Client: My target is an ABM domain-containing protein from Alphaproteobacteria: MIFEQATIQVAPEKAEAFEAAIASTAPLFRKAHGCTSLALERIVETPGRYVLRIGWNTVEDHTETFTKSADFAEFVATAGPFMTGTPSVIHVVSTTLF

The starting antibody Fv is: VH: QVQLVQSGAEVKKPGSSVKVSCKASGGSFSSSIISWVRQAPGQGLEWMGWIFPKGGKTNYAQKFQGRVIITADESSNTAYMELNSLKSEDTAVYYCAKREYDFDYRRGKYIVRFKDIWGQGTMVTVSS VL: DIVLTQTPLSLPVSLGDQASISCRSSQSLVDSNGDSYLHWYLQKPGQSPKLLIYKVSNRASGVPDRFSGSGSGTDFTLKISRVEAEDLGVYFCSQGGLFFDFTFGAGTKLELK

The predicted pose of the binder on its target:
């Protein structure tokens, strides 16, 4: 189980609008080849900081296919104006323990 | 080969409106961002807003909010900028510009490259 | 609002000179990933602006290596190692987020003498 973890910072006063904007992008991920899940996690300790957690069948489905797609451009046009910088991204292999 | 071709020069009276077109040939139109930038005579560049044609999402500069309407027609690969309630200080060359991006991930880091394609400009003169 | 201040506003040169143009931002332009979205354009008379340098130091396609950009935080510099006639015109710095140039400097006119 592979997950992309994108850490995103927005201005705290724009957080609610950002959350709505991210929610509006869910259809783009539902149709993305190899995408298995989408969740937005708000970091409790740091107002305006989020993790966008995206399940992928392979890392390449994200980095080679989705990132090069028109849908990715639409995602960035929608969510990008809120971001104070380019997201920090890692990929993790997740093992569910229960 | 990507090109942006804009509509011709216009002369307008104060209080009227102008609509400038920007037609893209070659490359992708629907998945690119089209920005509008103006330049008054002898002055610098001033960003007005952008559109992402797929889905029609726009973002406007605060100075122009309520006066500018940016639209796109995917079937004709054409973006439009309409500026209402014209004043003499709106006399300027109006440019459209398209930014094409290439994204790459390395070691958990975005590498972002891009290039710009600019239209030839449209002179709009507002005079009594 | 971010303000970009360019100096000088006019830069007289002889062909073959080195030229240096400064852009100062009212706020740090470093994003959370360590990148700065500070760009340089050249506008020749009667032409649209053309991108020269993006993200501080990356030359756009087809831009000669005599052009170089540097800087960080609030202070940025464009250098031309040997000015040629085709380099004359107005240079603008610009900044914006990932996708857009929201702010432009007032410009620096590079001219003979």
């Amino acid at each position: 189980m592979i997950f992309e973890q994108a850490t995103i910072q927005v201005a705290p006063e724009k957080a609610e609008a950002f959350e709505a904007a991210i929610a509006s992008t869910a259809p783009l991920f539902r149709k993305a080849h190899g995408c298995t899940s989408l969740a937005l996690e708000r970091i409790v300790e740091t107002p305006g900081r989020y993790v966008l957690r995206i399940g992928w069948n392979t890392v390449e489905d994200h980095t080679e296919t989705f990132t090069k797609s028109a849908d990715f451009a639409e995602f960035v046009a929608t969510a990008g104006p809120f971001m104070t910088g380019t997201p920090s991204v890692i990929h993790v292999v997740s093992t569910t323990l229960f | 080969q990507v090109q942006l071709v804009q509509s011709g020069a216009e002369v307008k009276k104060p209080g009227s409106s102008v609509k400038v077109s920007c037609k893209a040939s070659g490359g992708s139109f629907s998945s690119s961002i089209i920005s509008w930038v103006r330049q008054a005579p002898g002055q610098g560049l001033e960003w007005m807003g952008w559109i992402f044609p797929k889905g029609g999402k726009t973002n406007y500069a605060q100075k122009f909010q309520g006066r500018v309407i940016i639209t796109a027609d995917e079937s004709s690969n054409t973006a439009y900028m309409e500026l209402n309630s014209l004043k003499s200080e709106d006399t300027a060359v109006y440019y459209c510009a398209k930014r094409e991006y290439d994204f790459d991930y390395r070691r958990g880091k975005y590498i972002v490259r891009f290039k710009d394609i600019w239209g030839q400009g449209t002179m709009v003169t507002v005079s009594s | 609002d971010i303000v970009l201040t360019q100096t000088p506003l006019s830069l007289p040169v002889s062909l073959g000179d080195q030229a240096s143009i400064s852009c100062r931002s009212s706020q740090s332009l470093v994003d959370s990933n360590g990148d700065s979205y500070l760009h340089w354009y050249l506008q020749k008379p009667g032409q649209s602006p053309k991108l020269l340098i993006y993200k501080v130091s990356n030359r756009a396609s087809g831009v000669p290596d005599r052009f170089s950009g540097s800087g960080s935080g609030t202070d940025f510099t464009l250098k031309i190692s040997r000015v040629e006639a085709e380099d004359l015109g107005v240079y603008f710095c610009s900044q914006g987020g990932l996708f857009f140039d929201f702010t432009f400097g007032a410009g620096t006119k590079l001219e003979l003498k």

Where is the site?

Consultant: Mainly the target's helical stretch from H62 to P81, the following loop and the strand S88–H91. H: and L: mark the binder's heavy and light chains, target residues have no prefix, and numbering runs sequentially along each chain. All structures and binding effects here are computed, not measured.

Client: Take H:G56S + H:K109R + H:D116E, in CDR-H2 and CDR-H3, where none has a steady target contact. How would you classify its predicted effect?

Consultant: Affinity-enhancing, so this becomes the working design. The new residues make no steady contact either, though H:K54 now meets A70. Any benefit is probably indirect, and no single mutation can be credited.

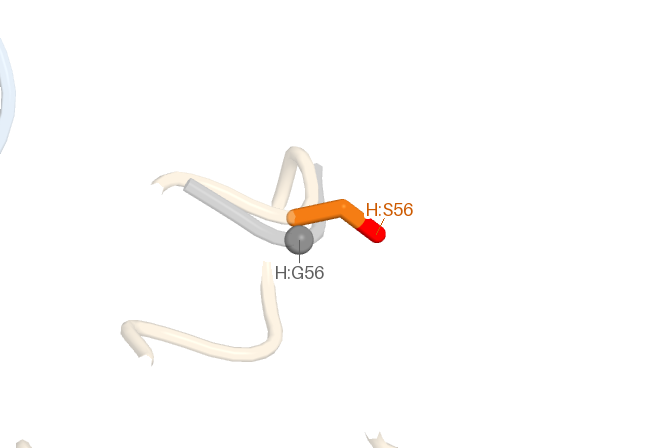
H:G56S, with no target residue near enough to draw; close-ups show old side chains gray, new ones orange and target residues blue. Throughout, dashed lines are the polar contacts of just the one model drawn; only those that persist from model to model count as bonds in the text.

Client: H:F52 rests on A73, E74 and A77, H:D104 salt-bridges K68, and H:G108 grazes the strand. Is H:F52Y + H:D104K + H:G108M an improvement?

Consultant: No, a large predicted regression. Tyrosine hydrogen-bonds to E74's backbone but leaves A73, while lysine and methionine find no steady partner. H:D102 also loses K68. Reversing a charge beside that lysine may contribute.

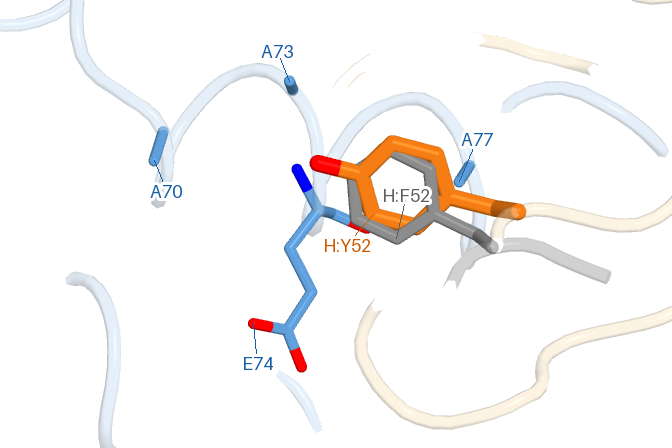
H:F52Y with A70, A73, E74 and A77.

Client: H:Y105 lies against H62, T63, V89 and H91 and hydrogen-bonds to V89's backbone. Changing it with those same CDR-H3 neighbours, is H:D104Q + H:Y105R + H:G108Y stronger or weaker?

Consultant: Weaker, as modelled. H:Y108 gains a backbone bond to V89 and touches I90, but arginine keeps only V89, and both K68 salt bridges disappear. Those losses plausibly outweigh the gains.

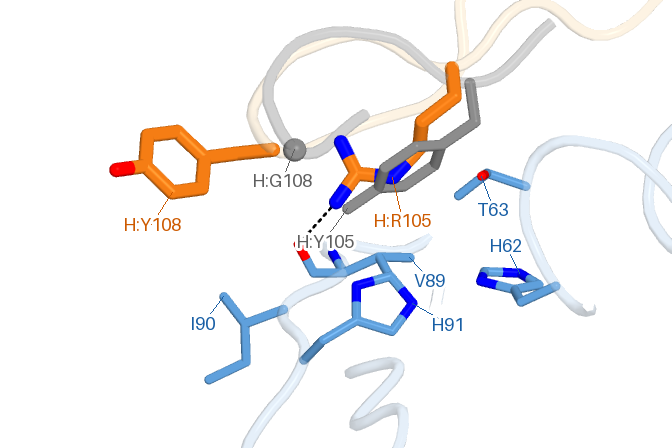
H:Y105R and H:G108Y with H62, T63, V89, I90 and H91.

Client: Could you tell me whether H:F52R alone, replacing the CDR-H2 ring on A73, E74 and A77, improves affinity?

Consultant: No, predicted affinity drops. Arginine only brushes A73 and V76, the binder shifts, and H:K54 loses D71. A flexible, charged side chain seems a poor cover for this alanine-rich patch.

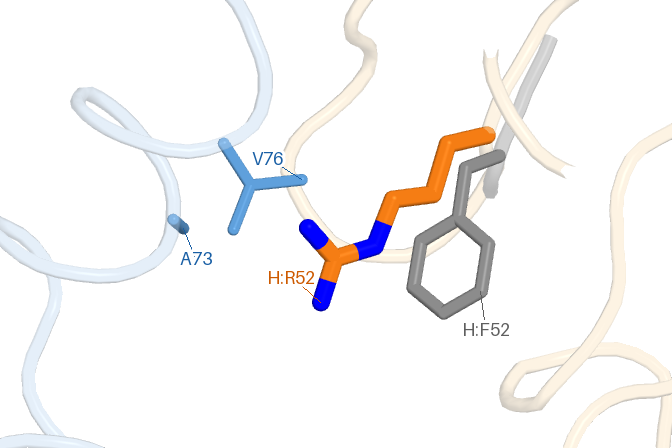
H:F52R with A73 and V76, the old binder overlaid on the new pose.

Client: H:K54 touches A70 and salt-bridges D71 and E74, but sits near the like-charged K31. Briefly, H:K54S and binding?

Consultant: It impairs predicted binding. Serine scarcely reaches E74 and forms neither bridge. The acidic pair apparently matters more than repulsion from K31.

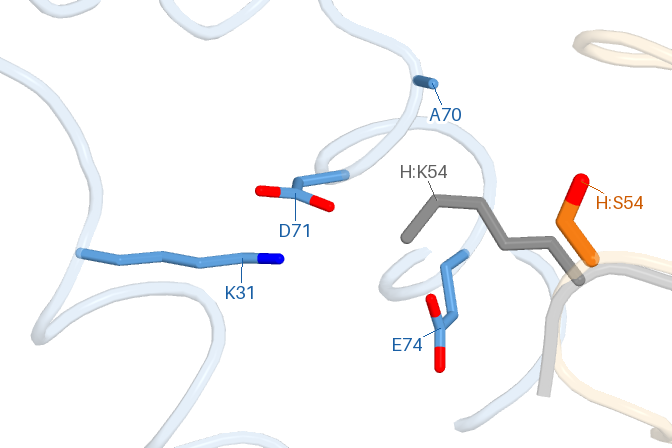
H:K54S with K31, A70, D71 and E74.

Client: H:F103 contacts F72, A73 and V76, with a backbone bond to K68. H:Y105 spans helix and strand, and L:F99 in CDR-L3 touches V76. Does H:F103H + H:Y105A + L:F99L compromise binding?

Consultant: No, predicted binding is about intact, though the working design stays. Histidine keeps K68 and F72, alanine gives up most of tyrosine's contact, and leucine adds A77, G80 and P81. Gains may offset losses.

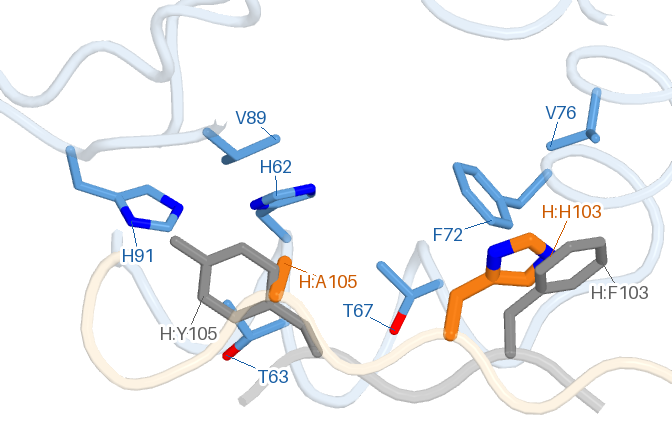
H:F103H and H:Y105A with T63, F72, V76, V89 and H91.

Client: H:R107, in CDR-H3, has no steady partner. How does H:R107P classify?

Consultant: As affinity-enhancing in the prediction, and it joins the working design. Proline only skims V89, and H:Y105 loses H62, so contacts don't explain it. Proline may stiffen the loop in a useful shape.

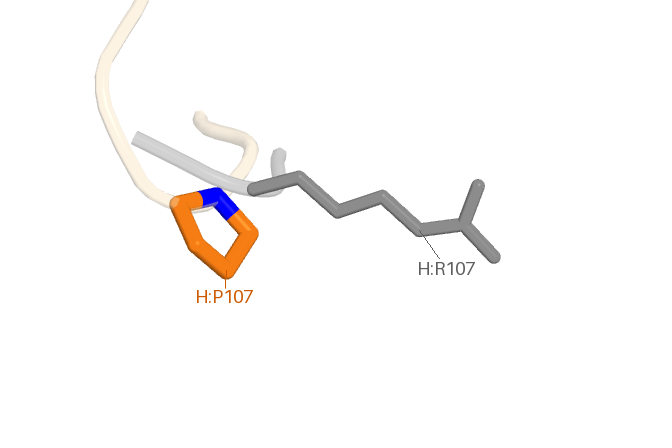
H:R107P, with no target residue near enough to draw.

Client: H:K57, in CDR-H2, leans on T78. Does H:K57Q represent an improvement?

Consultant: No, the predicted regression is large. Glutamine touches A77 and hydrogen-bonds to T78's side chain and backbone, yet H:F103 and H:D104 lose their bonds to K68. Perhaps the local gain disturbs the wider fit, or lysine's charge helps near E74.

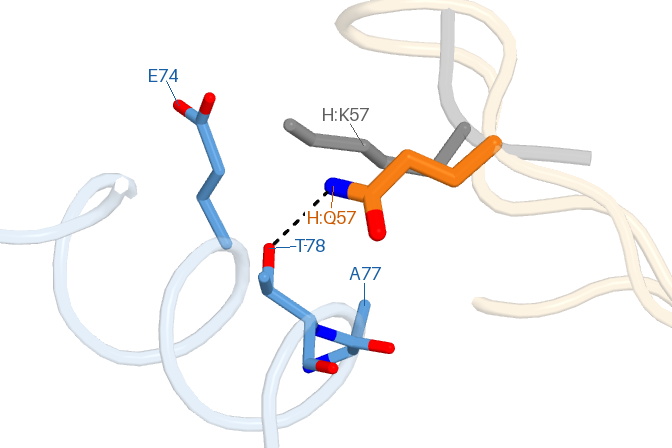
H:K57Q with E74, A77 and T78.

Client: H:F52W puts a bigger ring where phenylalanine covers A73, E74 and A77. Stronger or weaker?

Consultant: Predicted weaker. Tryptophan covers the same residues, but H:S31 and H:K54 lose A70. Its bulk may hold these neighbours off the helix.

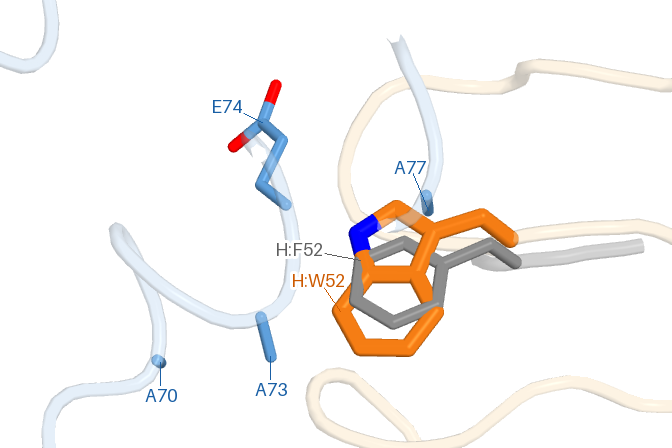
H:F52W with A70, A73, E74 and A77.

Client: Does affinity improve with H:F52W + H:D104Q + L:F99Y? The originals meet that same patch, K68, and V76, A77 and P81, respectively.

Consultant: No, computed affinity drops sharply. Tyrosine lies along G80, M83, G85 and T86, bonding to G85's backbone. Tryptophan keeps only A77, glutamine loses K68, and H:K54 loses both salt bridges, which together probably loosen the hold on the helix.

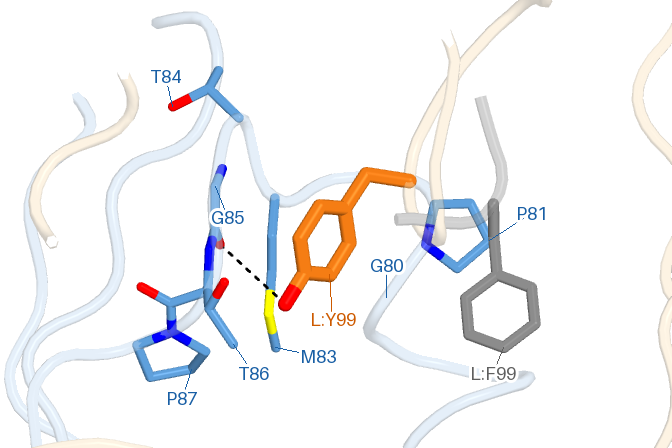
L:F99Y with G80, M83, G85 and T86, the old binder overlaid on the new pose.

Client: H:F103 sits on F72 and V76, H:P107 skims V89, and L:F99 meets V76, A77 and P81. What does H:F103L + H:P107F + L:F99M do to binding?

Consultant: It severely impairs it, by prediction. Leucine loses V76, H:F107 finds no steady contact, and methionine meets A73 and V76. H:G108's backbone bond to V89 and H:D104's salt bridge vanish, suggesting that removing proline may unsettle CDR-H3, though the mutations can't be separated.

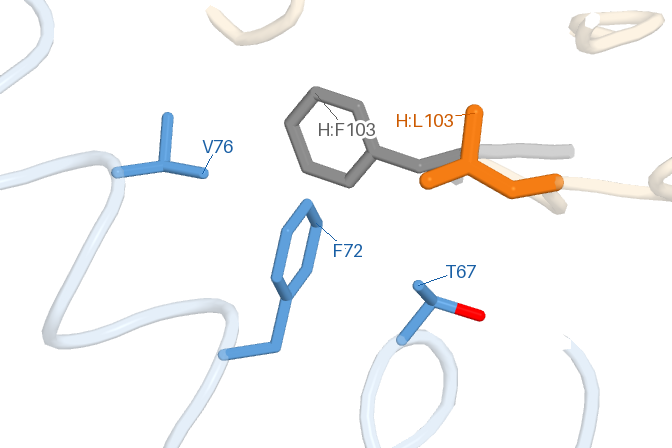
H:F103L with T67, F72 and V76.

Client: H:I33, in CDR-H1, makes no steady contact. Tell me if H:I33Y compromises binding.

Consultant: It doesn't; it strengthens predicted binding and enters the working design. Tyrosine reaches A77, which H:K57 now touches too as L:F99 leaves it. The longer ring probably fills space over the small alanine.

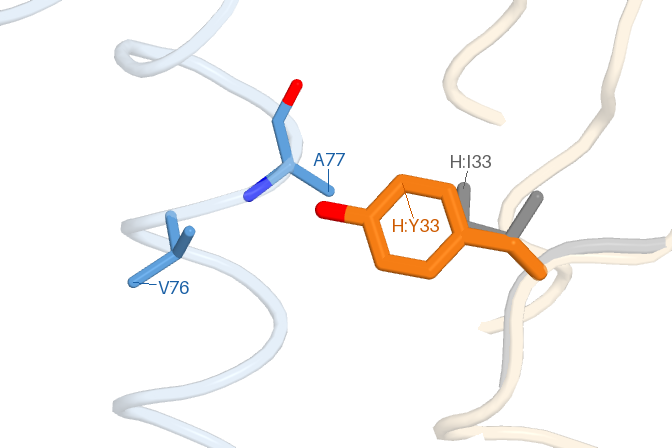
H:I33Y with V76 and A77.

Client: H:F103 covers F72 and V76; in CDR-L1, L:D31 rests on G85 and L:S32 grazes T84–T86. Can you classify H:F103I + L:D31A + L:S32G?

Consultant: Affinity-reducing, in the model. Isoleucine loses V76, the smaller light-chain residues hardly touch the loop, and H:Y105 and H:G108 lose their hydrogen bonds to V89. Looser packing may let the strand contacts slip.

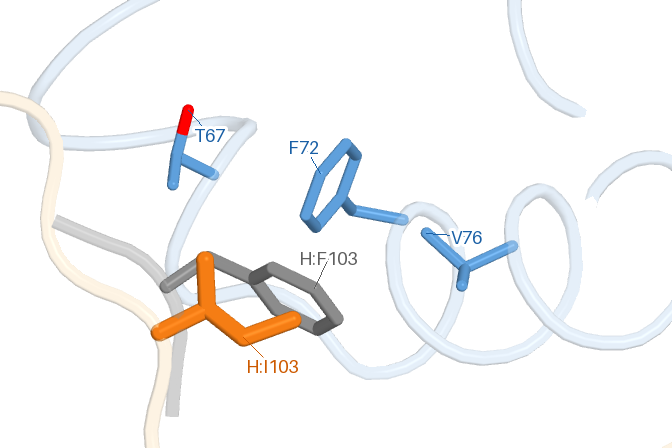
H:F103I with T67, F72 and V76.

Client: H:F52 covers its helix patch, while L:S32 and L:F100 only brush the loop around T84. Is H:F52T + L:S32K + L:F100S an improvement?

Consultant: No, a large computed regression. Lysine bonds to the G80 and M83 backbones, and serine has no steady contact. Threonine hydrogen-bonds to E74 but abandons A73 and A77, and H:K54's bridge to E74 breaks. Losing the ring is a likely contributor.

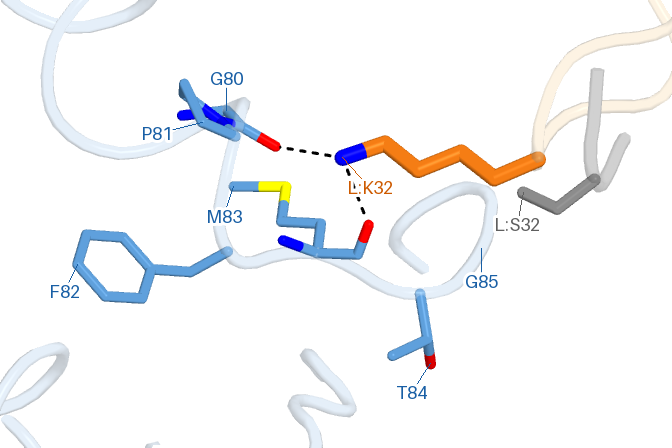
L:S32K with G80, M83 and T84, the old binder overlaid on the new pose.

Client: L:D31 rests on G85. With L:D31E, is binding stronger or weaker?

Consultant: Neither; it is predicted about equal, so aspartate stays. Glutamate keeps G85 and adds hydrogen bonds to T86, which may merely replace bonds to water.

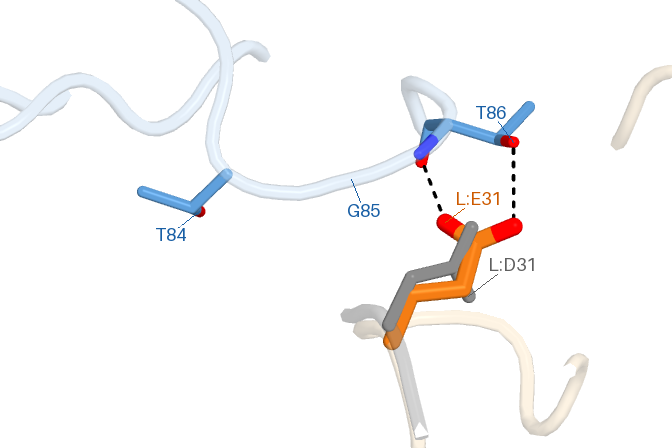
L:D31E with T84, G85 and T86.

Client: H:K54 bridges D71 and E74, H:D104 bridges K68, and L:F100 grazes T84. Would H:K54R + H:D104E + L:F100Q improve affinity?

Consultant: No, predicted affinity is steady, and the working design stands. Arginine reproduces lysine's contacts, glutamate only just reaches K68, and glutamine has no steady partner. Preserving the charges probably makes this tolerable.

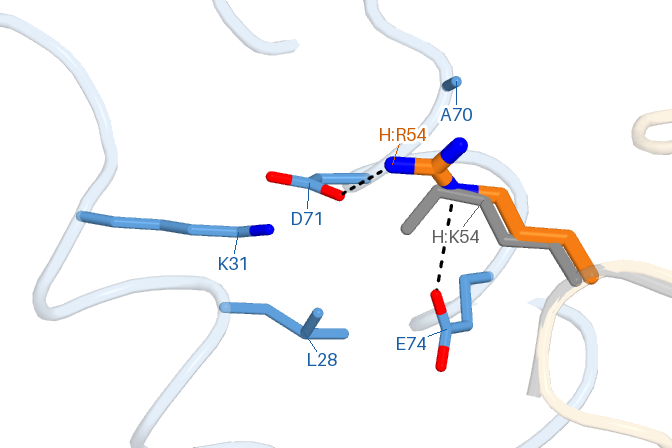
H:K54R with K31, A70, D71 and E74.

Client: H:Y105 contacts T63, V89 and H91 and bonds to V89's backbone. Briefly, H:Y105T?

Consultant: It impairs modelled binding. Threonine keeps T63 and hydrogen-bonds to T67 but lets go of the strand. Tyrosine's reach seems useful, although alanine is tolerated in the earlier triple mutant, possibly through compensation.

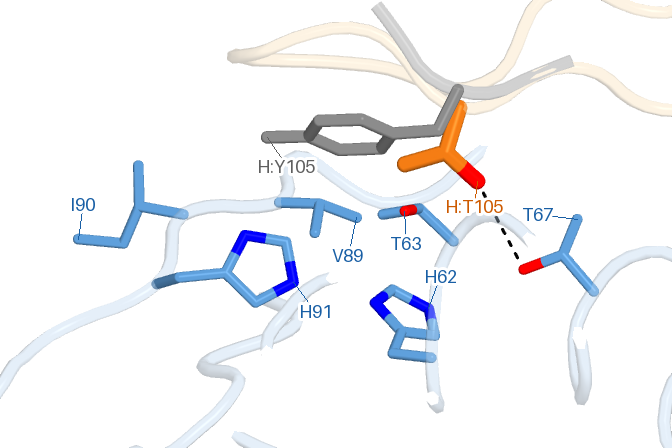
H:Y105T with T63, T67, V89 and H91.

Client: H:F52, H:K54 and H:K57 together line the helix from A70 to T78. Does H:F52R + H:K54W + H:K57Y compromise binding?

Consultant: Yes, predicted binding is badly compromised. The mutant has no reliable placement, so its contacts can't be read. Losing the phenylalanine and both lysines plausibly removes too much of CDR-H2's grip.

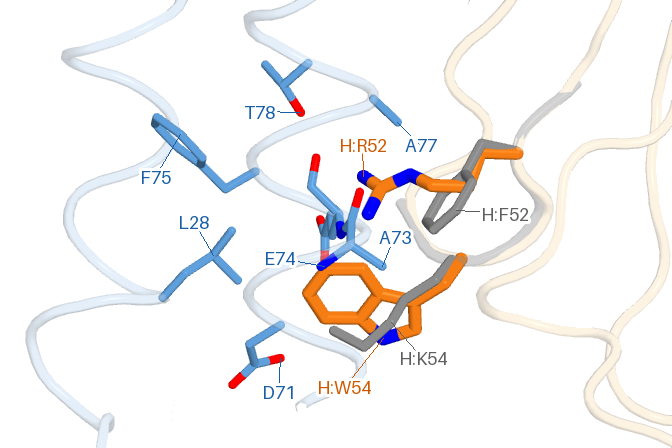
H:K54W and H:F52R with D71, A73, E74 and A77, the mutant overlaid on the earlier design's pose.

Client: Which design is best overall?

Consultant: The one carrying H:I33Y + H:G56S + H:R107P + H:K109R + H:D116E, predicted to bind far better than the start, with a confidently modelled interface: VH: QVQLVQSGAEVKKPGSSVKVSCKASGGSFSSSYISWVRQAPGQGLEWMGWIFPKGSKTNYAQKFQGRVIITADESSNTAYMELNSLKSEDTAVYYCAKREYDFDYRPGRYIVRFKEIWGQGTMVTVSS VL: DIVLTQTPLSLPVSLGDQASISCRSSQSLVDSNGDSYLHWYLQKPGQSPKLLIYKVSNRASGVPDRFSGSGSGTDFTLKISRVEAEDLGVYFCSQGGLFFDFTFGAGTKLELK

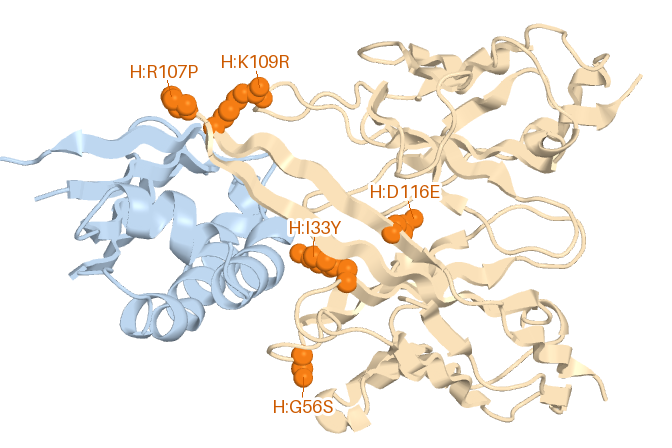
The final complex, target pale blue and binder pale orange, with side chains that differ from the start as orange spheres.

Client: What does this target want from a binder?

Consultant: On the helix, the predictions favor phenylalanine at H:52 over A73 and A77, tyrosine at H:33 reaching A77, a positive side chain at H:54 for D71 and E74, and lysine at H:57 beside T78.

In CDR-H3, they favor proline at H:107, tyrosine at H:105 and H:G108's backbone bond to V89. Acids at H:102 and H:104 facing K68, and a ring at H:103 against F72, also look useful, though that evidence comes from contacts and combined mutations. The light chain covers V76 and the M83–T86 loop, with no clear gain from the changes tried.

They argue against enlarging or charging H:52, removing the positive charge at H:54 or H:57, and trading established packing or salt bridges for extra hydrogen bonds.